User: The target is acyl-coenzyme A thioesterase 13 from Lupinus.

Target sequence: MDDPSNVELNEIVTRDIEDGNVGDEFAASSLKGIRVIKAHKGFILCDFIVHNQVSDENGNWHVGAIATLVDIIGSTVSYTFTSYHQVTVDFSISYYSTAKVQEEVEVEAKVIGKKEKLSAAIVEIRKKENGELVALGKLWFSSTIRAAQPSKL

Starting minibinder: GRKRIKKLVKRFKKQLKEVLKKFPKAGFDYYLMLFLLHKFFRANGVSLTYKEARDILEKDVGPDFPGIDVDFTPDPPFTLRIRFKDEELLREIQ

Modelled complex:
Amino acid sequence: MDDPSNVELNEIVTRDIEDGNVGDEFAASSLKGIRVIKAHKGFILCDFIVHNQVSDENGNWHVGAIATLVDIIGSTVSYTFTSYHQVTVDFSISYYSTAKVQEEVEVEAKVIGKKEKLSAAIVEIRKKENGELVALGKLWFSSTIRAAQPSKL
Amino acid sequence: GRKRIKKLVKRFKKQLKEVLKKFPKAGFDYYLMLFLLHKFFRANGVSLTYKEARDILEKDVGPDFPGIDVDFTPDPPFTLRIRFKDEELLREIQ
Repeated sequence: MDDPSNVELNEIVTRDIEDGNVGDEFAASSLKGIRVIKAHKGFILCDFIVHNQVSDENGNWHVGAIATLVDIIGSTVSYTFTSYHQVTVDFSISYYSTAKVQEEVEVEAKVIGKKEKLSAAIVEIRKKENGELVALGKLWFSSTIRAAQPSKL
Repeated sequence: GRKRIKKLVKRFKKQLKEVLKKFPKAGFDYYLMLFLLHKFFRANGVSLTYKEARDILEKDVGPDFPGIDVDFTPDPPFTLRIRFKDEELLREIQ
């Protein structure tokens, strides 16, 4: 059940993601047309229709566009949980099937763990029509909390 | 600065050549190349916007790799894993 802070977070996340305030033109292009269905601390659910600008000449969703979407949504869900500036330190994406232009997918992102300055998120992409798994991303992020002398900024 | 960016571009191109040996028929998907460049710089302490990364990819990297815009994708299933941070730092934080 959403509490008042989750309602505000949902509105902010929805605006940033849907309006393309997610970096630059390439990042925004990869997410163009994405709709946030639900967002709260540690969780984001989106619908996305694959469009031709993110697809190859065979109509397949570019694996790099999928990776970009996974990175952006995963980073966003981690931010809803941590409130710190973050950098990706480990990125794993498994591709299980392709998605074609005009196919609709669900993108579900969750924070799945936190240990000290590290946080982990999983991003699952499935075809909305039949639930077929398209891709699964696993990301670890490190907060930019001023580290002890070893980081020497 | 600008000198650090030039050094990082050189290192990225060297690593990209090694990665492309794995895919001898064609280069990587353009979006994947852009993603890799962005994350490589981030891991080395340089935070680029995607616009800046695109400019570097197209102006400084692409001329050395004429096939970089070729749409090549391995058939699923496959897994791509990229570690961007020093493993020693990750072990310390665990």

Every structure here is a model, and every statement about binding comes from a calculation rather than a measurement.

What happens when the binder gets F35E and R54Y?

Reply: This mutant is predicted to bind much more weakly, so the starting design remains the running best. Binder F35, on helix 2, originally packs against target A67, D71 and F91, while binder R54 has no lasting contact. The mutant cannot be placed reliably, but a plausible cause is that glutamate removes a hydrophobic ring and puts negative charge beside the target's D71.

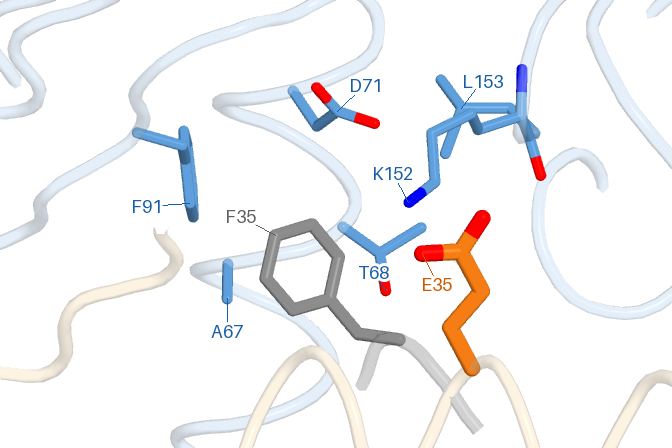
Binder F35E is shown near target A67, D71 and F91, with the old side chain gray, the new one orange and target residues blue. Only one of the repeated predictions is pictured each time, with dashes for its possible hydrogen bonds; some don't hold up in repeat predictions, and the text doesn't count them.

User: What about D55E with K85I?

Reply: Predicted binding is much tighter, and this becomes the running best. The binder's loop residue K85 only grazes target V89, whereas isoleucine packs against it, a natural hydrophobic match. Position 55 stays off the interface. Binder I5 and G45 also gain contacts with target P150 and A148 near the C-terminus. K85I is the likelier contributor, though it is not tested alone.

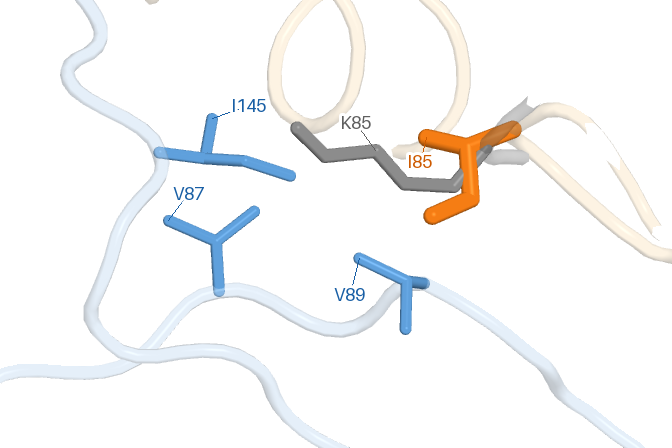
Binder K85I is shown with target V87, V89 and I145.

User: On top of that, G1A, F84L and I93L?

Reply: The mutant is predicted to bind more tightly and takes over as the running best. Alanine gives the binder's first residue a methyl group, and it now packs on target L153. Binder L84 keeps phenylalanine's packing on target T88, V89 and F91 and its backbone hydrogen bond to V89. Binder L93 still meets target L118. Slightly better hydrophobic fit may explain the shared gain.

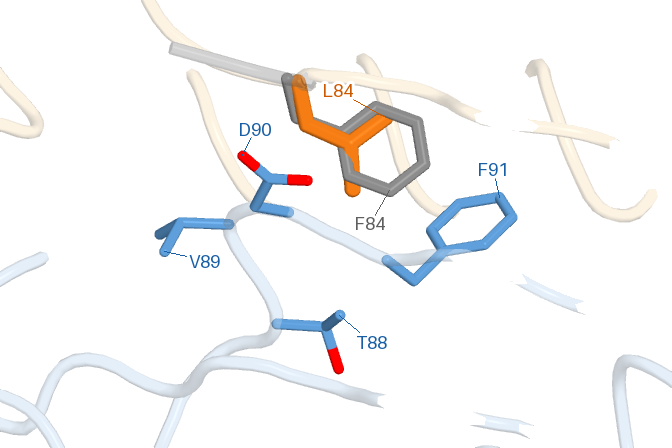
Binder F84L is shown with target T88, V89 and F91.

User: How do G62L, I82V and E92K fare?

Reply: Tighter binding is predicted, so all three join the running best. On the binder's strand, V82 keeps isoleucine's packing and backbone hydrogen bond with target F91. Binder positions 62 and 92, both helical, make no stable target contact before or after. The contacts do not explain the improvement.

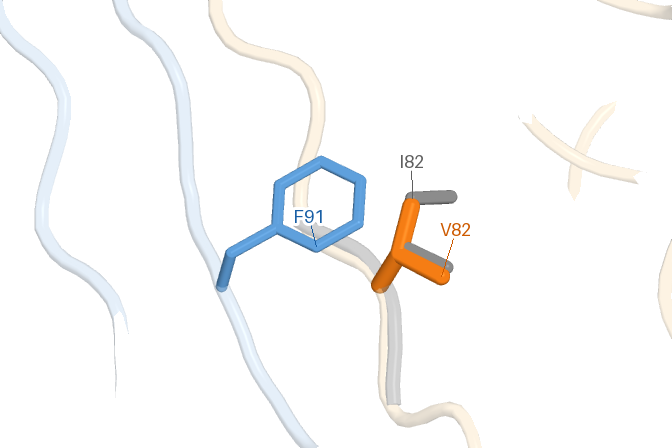
Binder I82V is shown beside target F91.

User: And K6R, F35K and D71S?

Reply: This combination is predicted to bind far more weakly and is dropped. Binder K35 forms a salt bridge with target D71 and still touches T68, but loses the ring's packing on target A67 and F91. Binder positions 6 and 71 stay clear of the target. The charge pair seems a poor trade for hydrophobic packing.

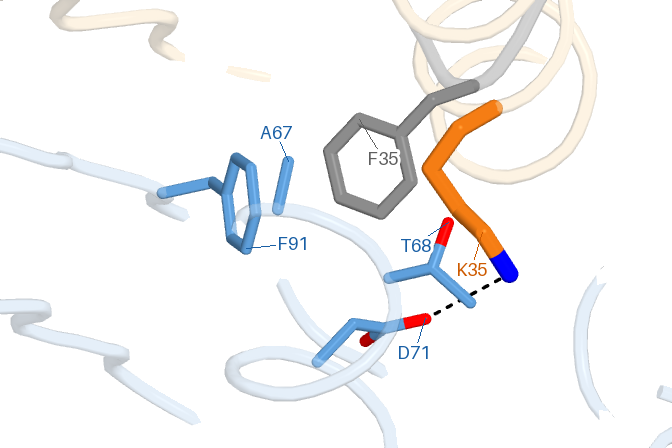
Binder F35K is shown with target A67, T68, D71 and F91.

User: What do L20I, G67P and D71S do?

Reply: They give a mutant predicted to bind more weakly, so the running best stands. None of these binder positions holds a target contact in either design. Proline could strain the loop where glycine allowed flexibility, but that is only a guess.

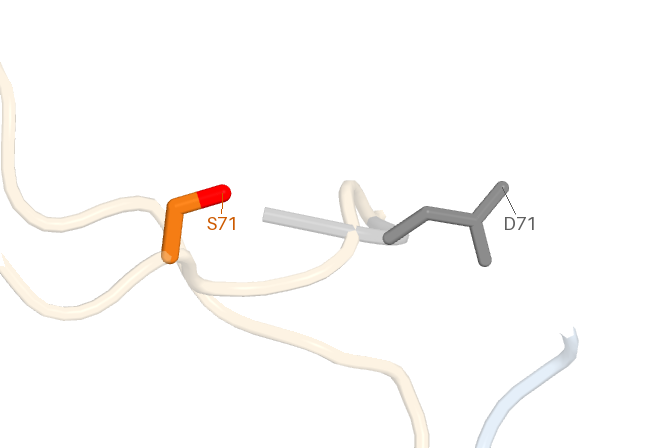
Binder D71S is shown with the old binder laid onto the new pose and no target residue near enough to draw.

User: Suppose L20I comes with G27Q and F35K.

Reply: Predicted binding is much weaker, and nothing is kept. Binder K35 again pairs with target D71 while giving up A67 and F91. The binder's new loop glutamine, Q27, merely brushes target V63, and I20 makes no contact. Losing the ring is again the main suspect.

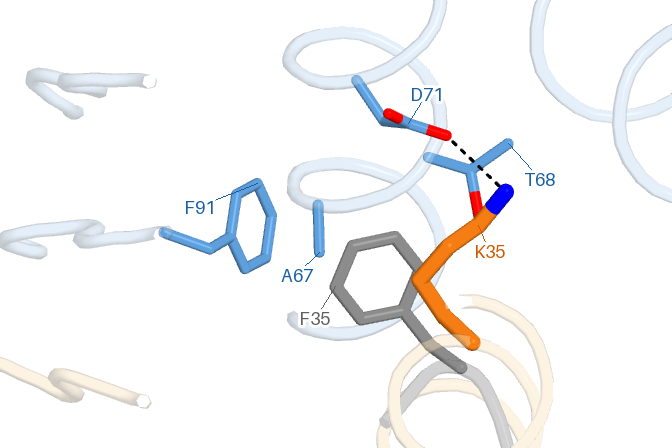
Binder F35K is shown among target A67, T68, D71 and F91.

User: What about Y31N, S47P and L84F?

Reply: The mutant is predicted to bind about as tightly as the running best, which stays. Binder N31 still packs on target F26 and trades packing on H62 for a hydrogen bond. Proline has no backbone NH, and binder P47 loses the hydrogen bond to target A148, though it packs on A148 and P150. Binder F84 makes the same contacts as leucine. These positions look tolerant, unless gains and losses cancel.

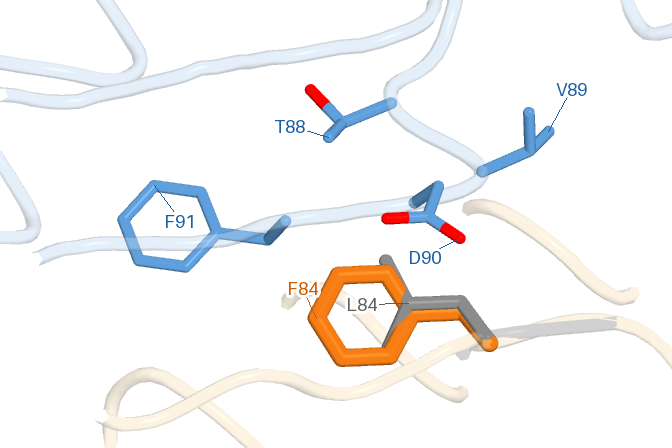
Binder L84F is shown with target T88, V89 and F91.

User: How do G45E, R81T and L93Q change things?

Reply: Much weaker binding is predicted, so they are discarded. Binder E45 loses glycine's backbone hydrogen bond to target A148, and nearby packing on P150 loosens. Binder T81 gains a hydrogen bond to target S92 but loses arginine's salt bridge to D90. Binder Q93 exchanges packing on target K117 and L118 for a hydrogen bond to S142. Any of these losses could matter.

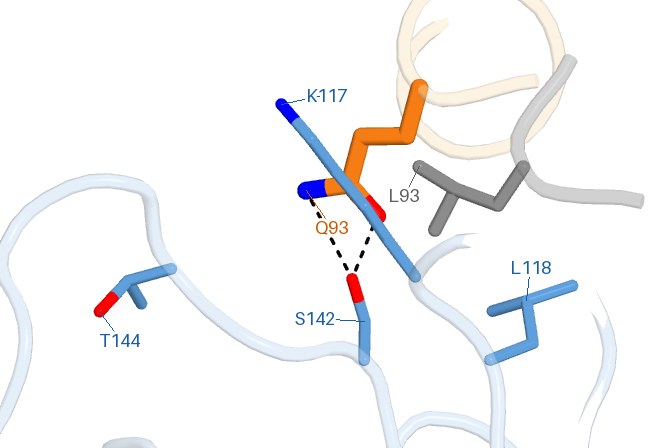
Binder L93Q is shown with target K117, L118 and S142.

User: And S47L, T73V and V82Y?

Reply: This mutant is predicted to bind more weakly and is set aside. Binder L47 retains the backbone hydrogen bond to target A148 but stops packing on A147 and A148. Binder V73 touches target V63 just as threonine does. Binder Y82 still packs on target F91 but loses their backbone hydrogen bond, perhaps because its bulk disturbs the pairing of the strands.

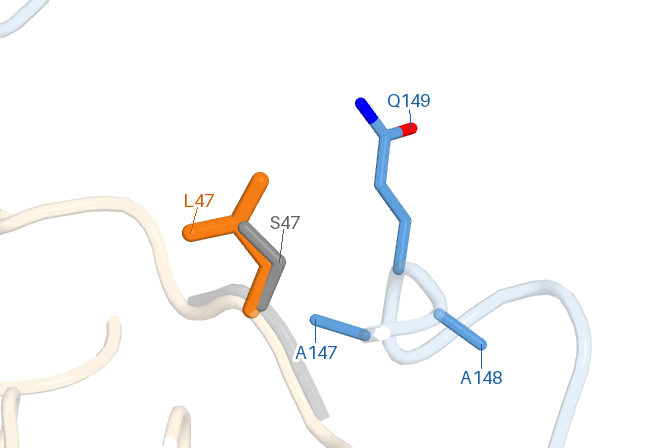
Binder S47L is shown with target A147, A148 and Q149.

User: What comes of A43S, Y50W and L90Y?

Reply: The binder shifts on the target and is predicted to bind far more weakly, leaving the running best unchanged. Binder position 50 moves from target A27 to H62, G64 and A65. Binder position 43 drifts from around target V87 toward D24, and position 90 loses its contact with target D90. The larger rings may not fit the original arrangement, though the shift obscures individual effects.

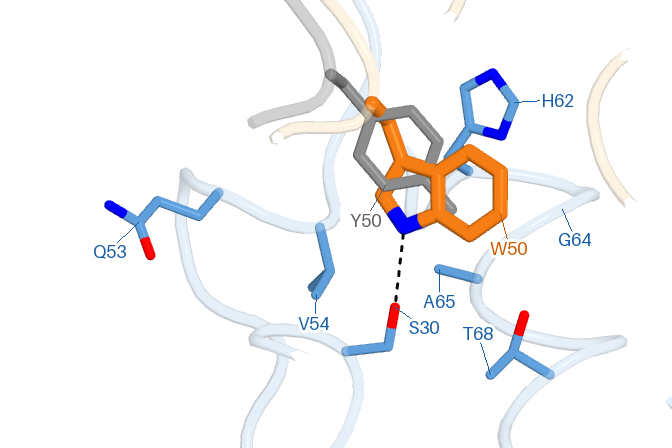
Binder Y50W is shown near target H62, G64 and A65, with the old binder laid onto the new pose.

User: How about V19I, D71S and L90M?

Reply: These are predicted to make the binder bind more tightly, giving a new running best. On binder helix 4, M90 packs on target V89, whereas leucine lies against target D90. A flexible, nonpolar side chain plausibly suits valine better than aspartate. Binder L80 also gains packing on target F91. Binder I19 and S71 make no contact, so L90M is the likeliest cause, though it is not isolated.

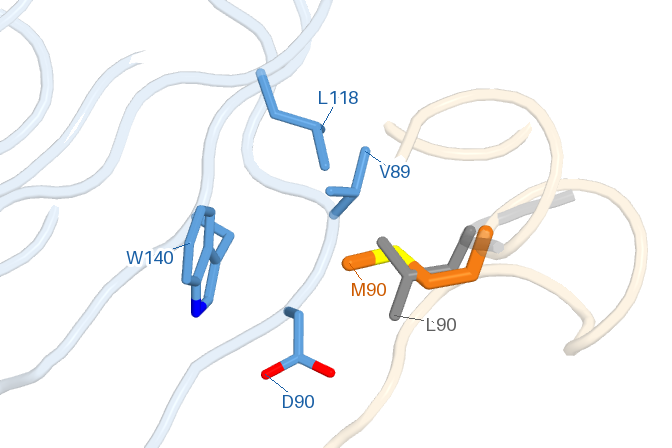
Binder L90M is shown with target V89, D90 and L118.

User: From there, V9T and F35K?

Reply: The pair is predicted to bind more weakly and is not kept. Binder position 9 has no target contact either way. Binder K35 makes its salt bridge to target D71 and loses A67 and F91, while binder L80 also lets go of F91.

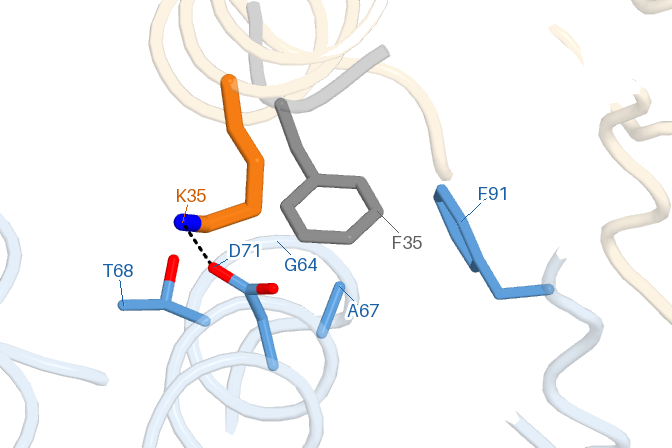
Binder F35K is shown facing target A67, T68, D71 and F91.

User: What about H38K with S47V?

Reply: Weaker binding is predicted, so the running best holds. Binder K38 turns a glancing contact with target D24 into a salt bridge. Binder V47, however, loses both the packing on target A147 and the backbone hydrogen bond to A148. Loosening the hold on the target's tail may outweigh the new charge pair.

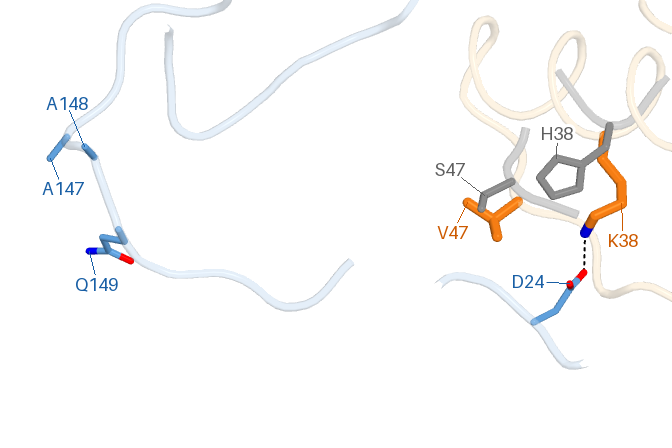
Binder H38K and S47V are shown with target D24, A147 and A148.

User: And F35K with Q94L?

Reply: This mutant is predicted to bind more weakly and is passed over. The binder's terminal L94 packs on target L118, which glutamine only skims. But binder K35 again trades target A67 and F91 for the salt bridge, and binder L32 loses target V63 and G64, suggesting that helix 2 sits less snugly.

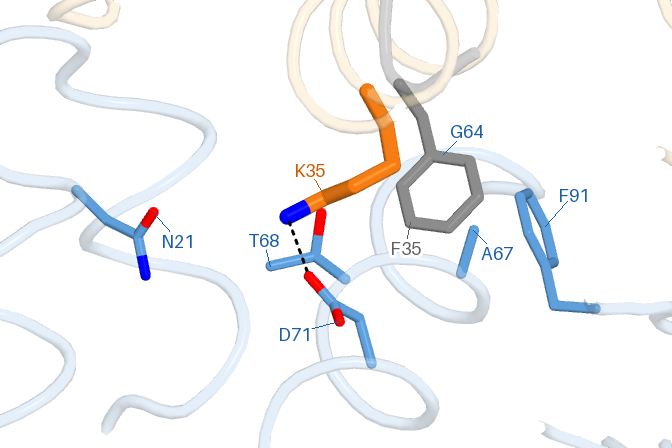
Binder F35K is shown with target G64, A67, D71 and F91.

User: What if F35K and H38K are combined?

Reply: The result is predicted to bind much more weakly and is not carried forward. No reliable bound arrangement emerges, so new contacts cannot be read. Each lysine reaches a target aspartate in other mutants, but together they replace the F35 ring and crowd positive charge onto helix 2, beside binder K39.

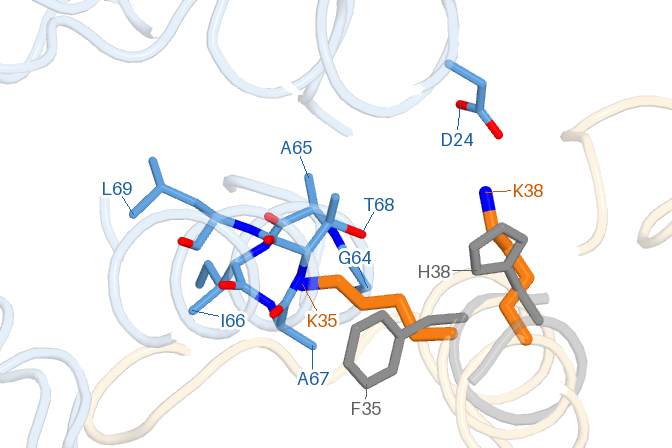
Binder F35K and H38K are shown near target D24, A67 and T68, with the mutant laid onto the earlier design's pose.

User: What do Q15M, E58D and Q94L give?

Reply: Predicted binding is essentially unchanged, and the running best stays. Binder L94 again packs on target L118, while binder positions 15 and 58 remain off the interface. The extra packing seems to add little, which also points to F35K as the liability when it accompanies Q94L.

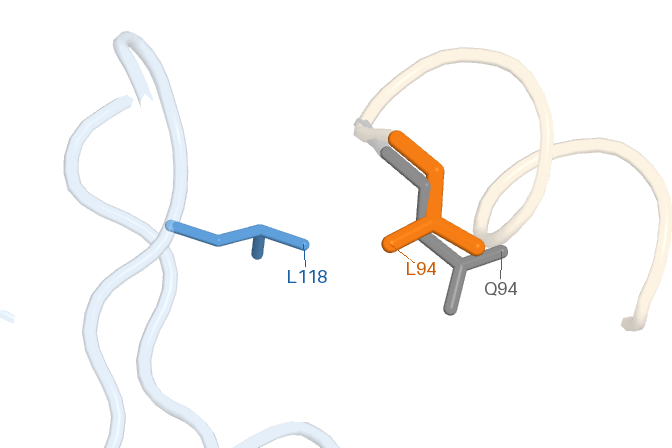
Binder Q94L is shown beside target L118.

User: Which design is best overall, and what does this target want?

Reply: The best carries G1A, V19I, D55E, G62L, D71S, I82V, F84L, K85I, L90M, E92K and I93L, and is predicted to bind much more tightly than the start.

Final sequence: ARKRIKKLVKRFKKQLKEILKKFPKAGFDYYLMLFLLHKFFRANGVSLTYKEAREILEKDVLPDFPGIDVSFTPDPPFTLRVRLIDEELMRKLQ

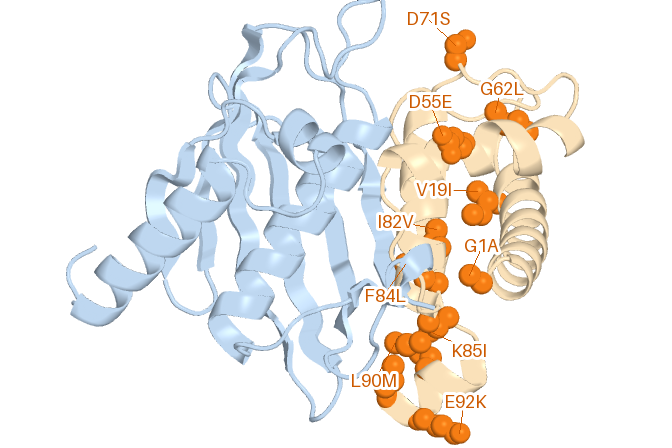
The final complex is shown with the target pale blue, the binder pale orange and side chains that differ from the start as orange spheres.

The predictions favor a binder strand paired with the target's, through backbone hydrogen bonds from binder 78, 80, 82 and 84 to target Y95, I93, F91 and V89. Valine or isoleucine fits at binder 82, and leucine or phenylalanine at 84, while R81 and R83 pair with target D90. Nonpolar side chains are favored around target V89 and L118, supplied by binder I85, M90 and L93.

On helix 2, they favor F35 against target A67 and F91, with K39 providing the salt bridge to target D71. Binder G45 and S47 hold the target's tail at A148, supported by packing on P150 and L153.

Above all, avoid charge at binder 35: every mutant with it is predicted to bind more weakly, even when a salt bridge forms. Bulkier rings at binder 50, 82 and 90, and polar replacements at 45, 81 and 93, also look unfavorable, though each is seen only alongside other mutations.